# Substitutions in a minibinder against UPF0237 protein FC07_GL001371

The target was the UPF0237 protein FC07_GL001371 from Bacillota.

Target sequence: MSLLRAVVTVIGQDKIGIIAAVSQKLAELNINIVDVSQTIMQGNFTMMMMVSVPDKSDFDGIRSALQTTGTTLGVQIRIQREDIFTAMHDI

Starting minibinder sequence: SELSFAQFTLEQLIEFGRKFARFYKKALKKFGKLADDPEERKAQLAAGLRATMGDDVSPENQRKVLRAVFN

Computed backbone of the complex, before any changes:
């Protein structure tokens, strides 16, 4: 099974249920969470997640779905491939 | 979204950048993608941080953050 790795970053005000909602959406997208680092900076929630994504996944579609989820939650969600330097060759 | 890196002070962006660099380095290492050459590794991590900050952070502030985190 071929997997791609990415980092998901979540920024926003700290509120109940952000981690649960993001994790649920990732599961719906067939994205597995490998590691998580979370911190609060002066009331702002920040979370970084290392994730694995099935090969040949639609990264643009995933990015859009996560962006929409972030808007619903009132946070900013971004996903970046682990191979950002080489990602320019995938376009 | 209304809540983005645009609400961070430069000091908060630098703190985020240091944490991101450590986390991203761990991620790349775990999957065997971390560059062996120190300069390539620095560029690798810097590119990841720049992409994460995106357009919400001005080019000038991105440069300041990258300098603070990697120098």
């Amino acid at each position: 099974m071929s997997l791609l790795r990415a980092v998901v970053t979540v920024i926003g005000q700290d509120k109940i249920g952000i981690i649960a909602a993001v994790s649920q959406k990732l599961a719906e997208l067939n994205i597995n969470i490998v590691d998580v680092s979370q911190t609060i900076m002066q009331g702002n929630f920040t979370m970084m997640m290392m994730v694995s994504v099935p090969d040949k996944s639609d990264f643009d579609g995933i990015r859009s779905a996560l962006q929409t989820t972030g808007t619903t939650l009132g946070v900013q969600i971004r996903i970046q491939r682990e191979d950002i330097f080489t990602a320019m060759h995938d376009i | 979204s209304e809540l983005s890196f645009a609400q961070f002070t430069l000091e908060q962006l630098i703190e985020f950048g240091r944490k991101f660099a450590r986390f991203y380095k761990k991620a790349l290492k775990k999957f065997g993608k971390l560059a062996d050459d120190p300069e390539e590794r620095k560029a690798q991590l810097a590119a990841g941080l720049r992409a994460t900050m995106g357009d919400d952070v001005s080019p000038e502030n991105q440069r300041k953050v990258l300098r603070a985190v990697f120098n």

All structures and effects on binding described here were predicted by computation, and none was measured in a laboratory.

1. The substitution F23A, in the binder's first helix, was predicted to impair binding relative to the starting design, which served as the initial reference. Phe23 had lain across the target's strands, against Val7, Asp35 to Ser37 and Met48 to Met50. The alanine variant could not be placed reliably on the target, so its contacts were unknown, but a methyl group probably could not fill the space left by the ring. The reference kept Phe23.

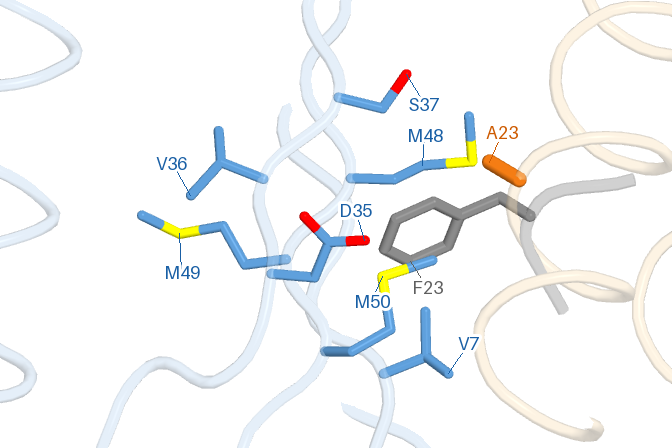
F23A is shown with the old side chain in gray, the new one in orange, and target residues including Val7, Asp35, Met48 and Met50 in blue. These views use one predicted model apiece and draw its polar contacts as dashes; the text counts only contacts that most of the models share.

2. K26R, in the first helix, was predicted to improve binding. Like the lysine, Arg26 formed a salt bridge with target Asp35, while binder Lys30 left target Val34 and Met50 to pair with the same aspartate. Arginine's broad guanidinium group may have suited the carboxylate better, although the shift of Lys30 could also have contributed. This variant became the reference.

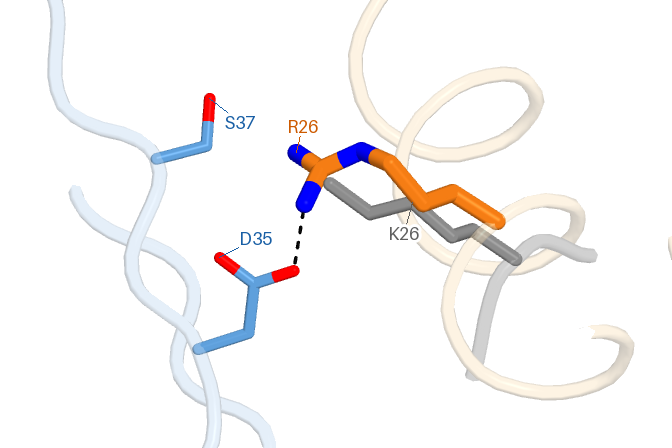
K26R is shown beside target Asp35 and Ser37.

3. Binding was predicted to improve with F31Q, near the end of the first helix. Phe31 had touched target Arg5, Val34 and Met50, whereas Gln31 kept only Arg5. Elsewhere, hydrogen bonds formed from binder Tyr24 to target Glu82 and from binder Arg26 to the backbone of target Val36, while binder Leu28 lost contact with Glu82. A polar amide may have been a better neighbor for the charged Arg5 than a nonpolar ring. F31Q was carried forward.

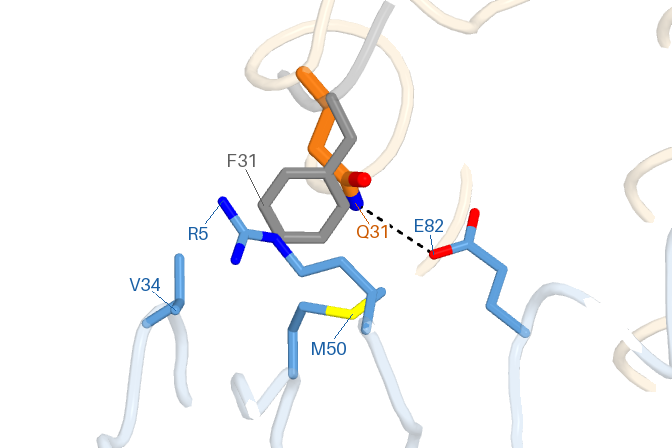
F31Q is shown with target Arg5, Val34, Met50 and Glu82.

4. Together, F5N in the N-terminal loop and Y24Q in the first helix were predicted to impair binding severely. Phe5 had rested on target Ile11, but Asn5 found no lasting partner. Tyr24 had touched target Val7, Met50 and Phe85 and hydrogen-bonded to Glu82, and of these Gln24 retained only Phe85. Binder Leu3 also shifted, and binder Phe16 lost target Thr9. Poorer coverage of hydrophobic surface was a likely cause, but the effects of the two substitutions could not be separated. Neither was kept.

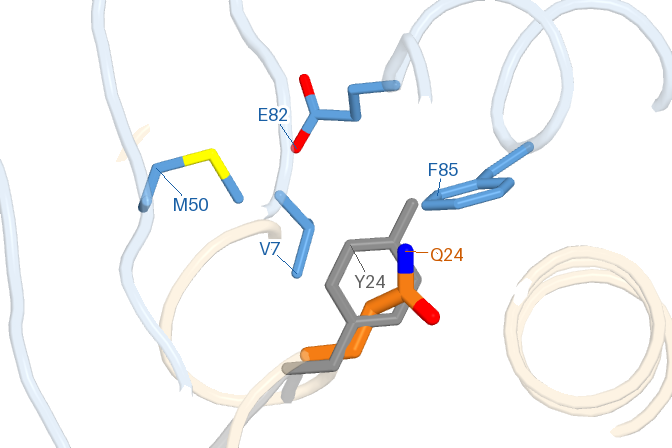
Y24Q is shown with target Val7, Met50, Glu82 and Phe85.

5. F23Y, in the first helix, was predicted to impair binding greatly. Tyr23 made new hydrogen bonds to target Asp35 and to the backbone at Asp35 and Met50. However, it lost the phenylalanine's packing against target Val36 and Met50, and binder Arg26 lost its hydrogen bond to Val36. Burying a hydroxyl requires extra room and the removal of water, and the new bonds apparently did not repay those costs. The reference was unchanged.

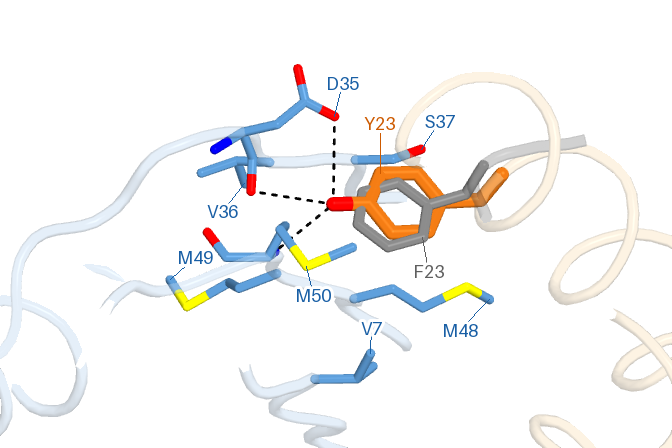
F23Y is shown among target residues including Asp35, Val36, Met48 and Met50.

6. In the N-terminal loop, L3F was predicted to improve binding. Leu3 had contacted target Gly12 and Asn44, whereas Phe3 lay against Gly12 and Ile11. Binder Phe8 picked up the contact with Asn44, and the hydrogen bond between binder Tyr24 and target Glu82 disappeared. The larger ring probably helped binder Phe5 and Phe8 to bury the hydrophobic Ile11. The variant became the new reference.

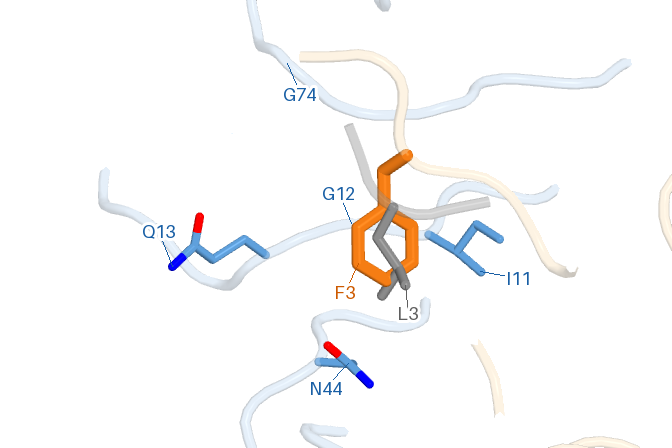
L3F is shown with target Ile11, Gly12, Gln13, Asn44 and Gly74.

7. A variant combining F8Q in the N-terminal loop with R26G in the first helix was predicted to impair binding sharply. Gln8 still touched target Ile11 and replaced the ring's contact with target Asn44 by a hydrogen bond, but binder Phe3 slipped off Ile11. Gly26 lost the salt bridge to target Asp35, and glycine also tends to destabilize helices. Either substitution could have accounted for the loss, and both were discarded.

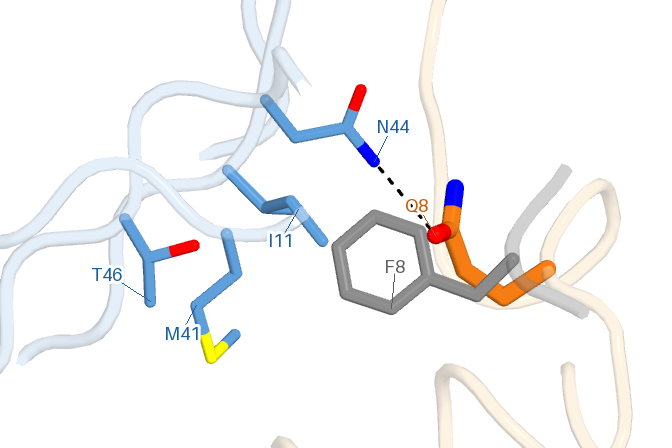
F8Q is shown with target Ile11, Met41, Asn44 and Thr46.

8. F16E, in the first helix, was predicted to impair binding by a wide margin. Phe16 had sat against target Met41, Thr46 and Met48. Glu16 kept the first two and hydrogen-bonded to Thr46, but no longer reached Met48, and binder Glu15 and Lys19 both lost Met41. Placing a charge on this largely nonpolar surface probably cost more than the hydrogen bond returned. Phe16 was retained.

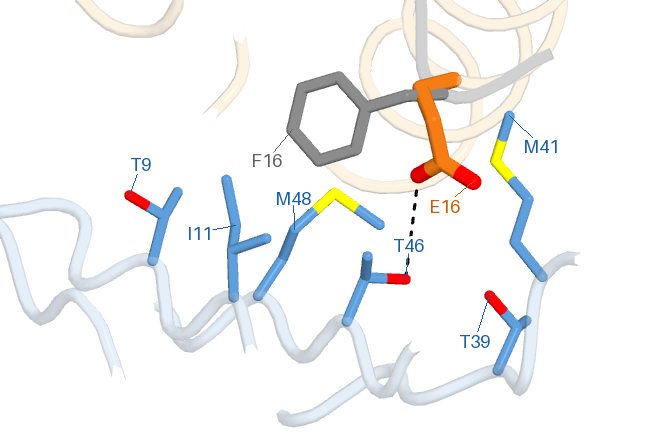
F16E is shown among target residues including Met41, Thr46 and Met48.

9. Predicted binding was essentially unchanged by L49F, in the second helix. Neither leucine nor phenylalanine made a persistent contact with the target, although binder Phe16 gained one with target Ile11. Extra hydrophobic bulk seemed to offer little at a position outside the interface, and the reference kept Leu49.

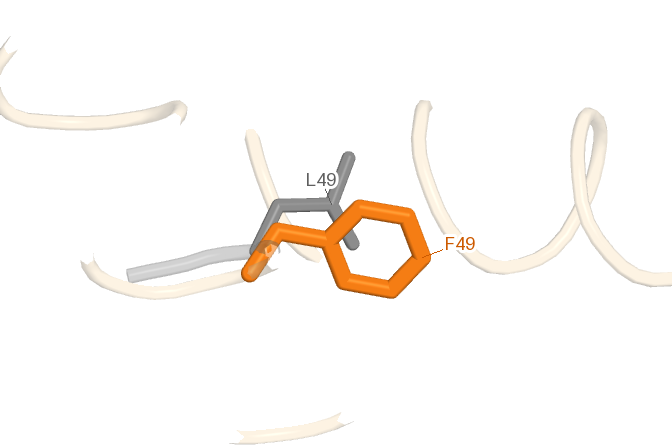
L49F is shown with no target residue near enough to be drawn.

10. Q12E, in the first helix, was predicted to leave binding about the same. Gln12 had hydrogen-bonded to target Gln42, and Glu12 stayed against that residue without the bond. Hydrogen bonds that compete with water often contribute little, which may have been the case here. The substitution was not adopted.

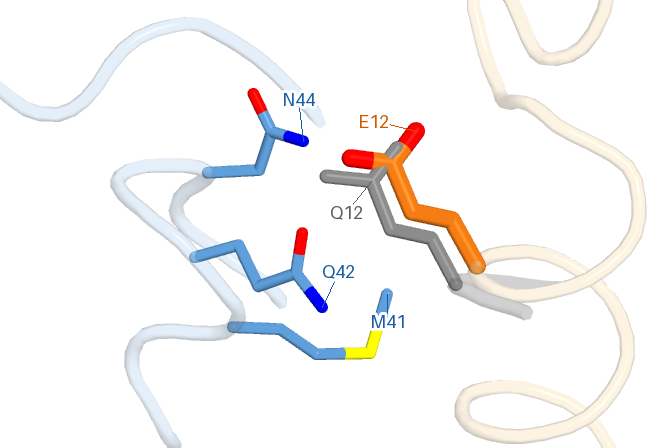
Q12E is shown with target Met41, Gln42 and Asn44.

11. With Q31H, near the end of the first helix, no appreciable change in binding was predicted. In the reference, Gln31 touched target Arg5 and hydrogen-bonded to target Glu82, whereas His31 lay against target Val34. Binder Arg26 lost its salt bridge to target Asp35, but binder Glu2, Leu28 and Lys30 gained contacts with target Thr71, Glu82 and Asp35, respectively. These gains and losses may have balanced. Gln31 stayed in the reference.

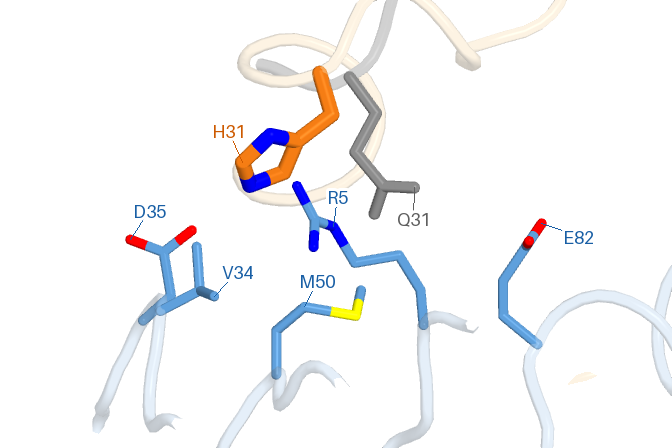
Q31H is shown with target Arg5, Val34, Asp35, Met50 and Glu82.

12. S4D and F8V, both in the N-terminal loop, were together predicted to impair binding severely. Ser4 had only grazed target Ile11 and Gln76, and Asp4 settled against Gln76. Phe8 had covered target Ile11 and Asn44, but the shorter Val8 scarcely reached Ile11. Loss of the ring was a plausible cause, although the new charge at position 4 was not tested separately. Neither substitution was carried forward.

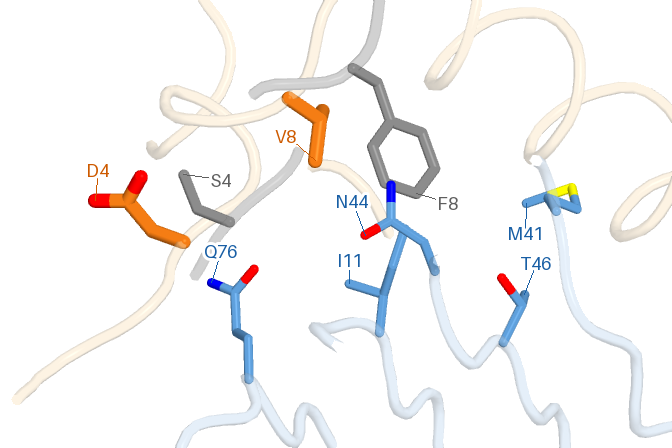
F8V and S4D are shown with target Ile11, Met41, Asn44, Thr46 and Gln76.

13. F23Y, now made in the reference containing Phe3, was predicted to impair binding, though by a smaller margin than in variant 5. Tyr23 again hydrogen-bonded to target Asp35 and the backbone of Met50 while giving up packing against Val36 and Met50. New interactions elsewhere, including a salt bridge from binder Lys33 to target Glu82, may have softened the loss. The repeated result suggested that this site suited an unsubstituted ring, and Phe23 remained.

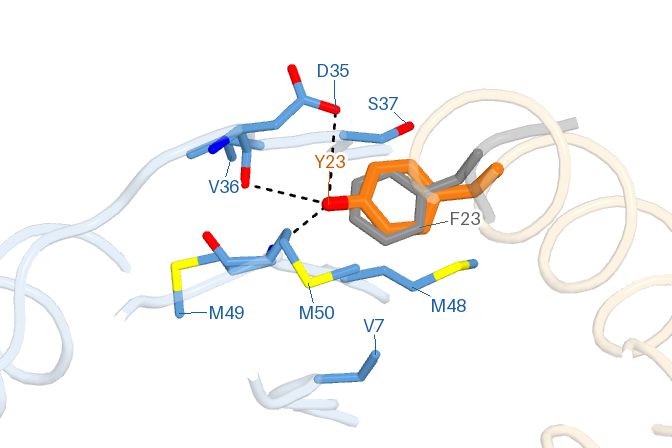
F23Y is shown against target Val7, Asp35 to Ser37 and Met48 to Met50.

14. The loop substitution F8N was predicted to impair binding greatly. Asn8 held neither of the ring's contacts with target Ile11 and Asn44 and formed no stable replacement. This variant isolated position 8 and suggested that a large hydrophobic side chain was needed there, a reading consistent with variants 7 and 12. The reference kept Phe8.

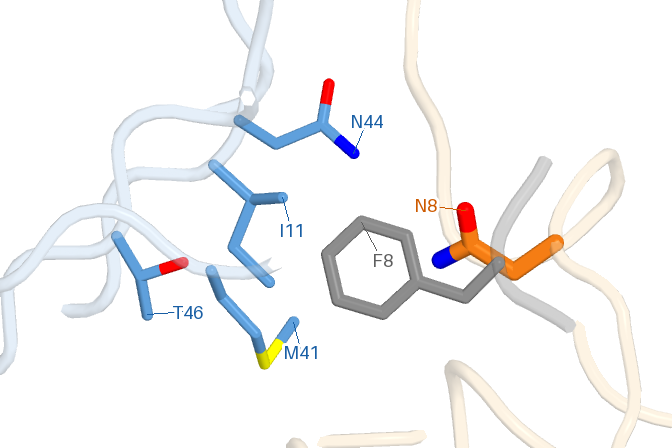
F8N is shown with target Ile11, Met41, Asn44 and Thr46.

15. Pairing F3L in the N-terminal loop with F16I in the first helix was predicted to impair binding sharply. Leu3 returned to target Gly12 and Asn44, giving up Ile11. Ile16 kept target Met41 but lost Thr46 and Met48. Because F3L undid the gain of variant 6, it probably explained part of the loss. The rest may have reflected the shorter reach of isoleucine, which was not tested alone. Both phenylalanines were retained.

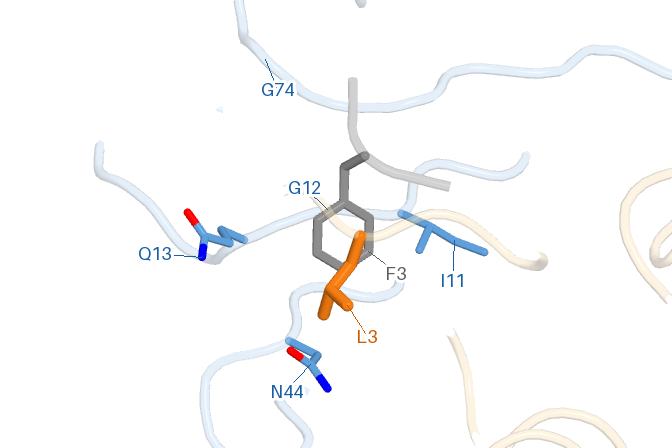
F3L is shown with target Ile11, Gly12, Gln13, Asn44 and Gly74.

16. F5W, in the N-terminal loop, was predicted to impair binding. Trp5 rested on target Ile11 just as Phe5 had, so the contacts did not explain the result. The bulkier indole may simply have fitted less well. The substitution was set aside.

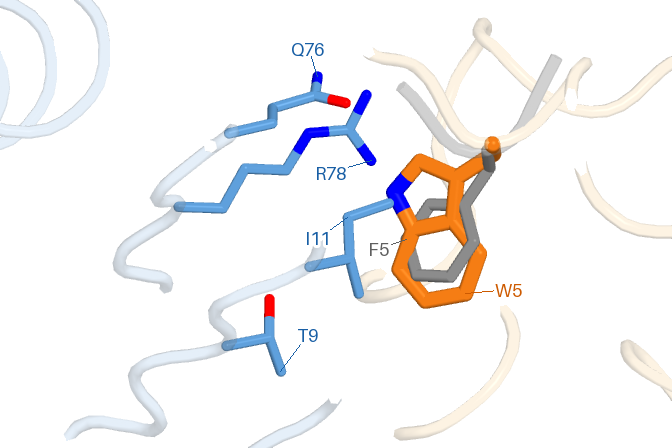
F5W is shown with target Thr9, Ile11, Gln76 and Arg78.

17. Together, Y24L in the first helix and M53L in the second were predicted to improve binding. Leu24 touched target Phe85 in place of the tyrosine's Val7 and Met50, and Leu53 preserved the methionine's backbone hydrogen bond to target Arg78. Binder Phe20 took over the contact with Val7, binder Leu28 and Lys33 engaged target Glu82, and binder Ala51 lost Phe85. The gain may have come from this rearrangement, but neither substitution could be credited alone. Tyr24 was evidently replaceable, which hinted that F5N had mattered in variant 4. Both leucines were kept.

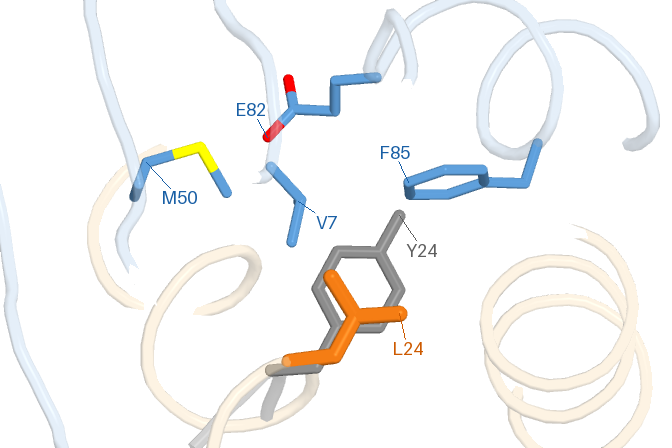
Y24L is shown with target Val7, Met50, Glu82 and Phe85.

Variant 17 was the best of the series. It carried L3F, Y24L, K26R, F31Q and M53L, had a confidently modelled interface, and was predicted to bind far better than the starting design.

Final sequence: SEFSFAQFTLEQLIEFGRKFARFLKRALKKQGKLADDPEERKAQLAAGLRATLGDDVSPENQRKVLRAVFN

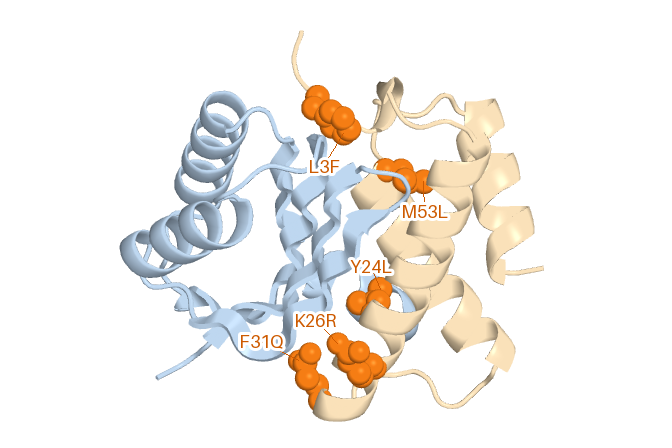
The final complex is shown with the target in pale blue, the binder in pale orange, and the side chains that differ from the start as orange spheres.

Overall, the predictions favored a binder that covered the target's strands with phenylalanine rings. Binder Phe3, Phe5 and Phe8 gathered around target Ile11, binder Phe16 spanned target Met41 and Met48, and binder Phe23 lay over the target segments Asp35 to Ser37 and Met48 to Met50. Beside this core, the favored binder residues were arginine at 26 facing target Asp35, a polar side chain such as glutamine or histidine at 31, and leucines at 24 and 53, taken as a pair. Binder positions 12 and 49 tolerated the substitutions tried, while Phe20, Thr52 and Asp56 contacted the target but were never varied.

The predictions disfavored small, polar or charged replacements for the core rings, even when these added hydrogen bonds. They also disfavored the larger aromatics tried, tyrosine at 23 and tryptophan at 5, which suggested that a close nonpolar fit mattered more than added size.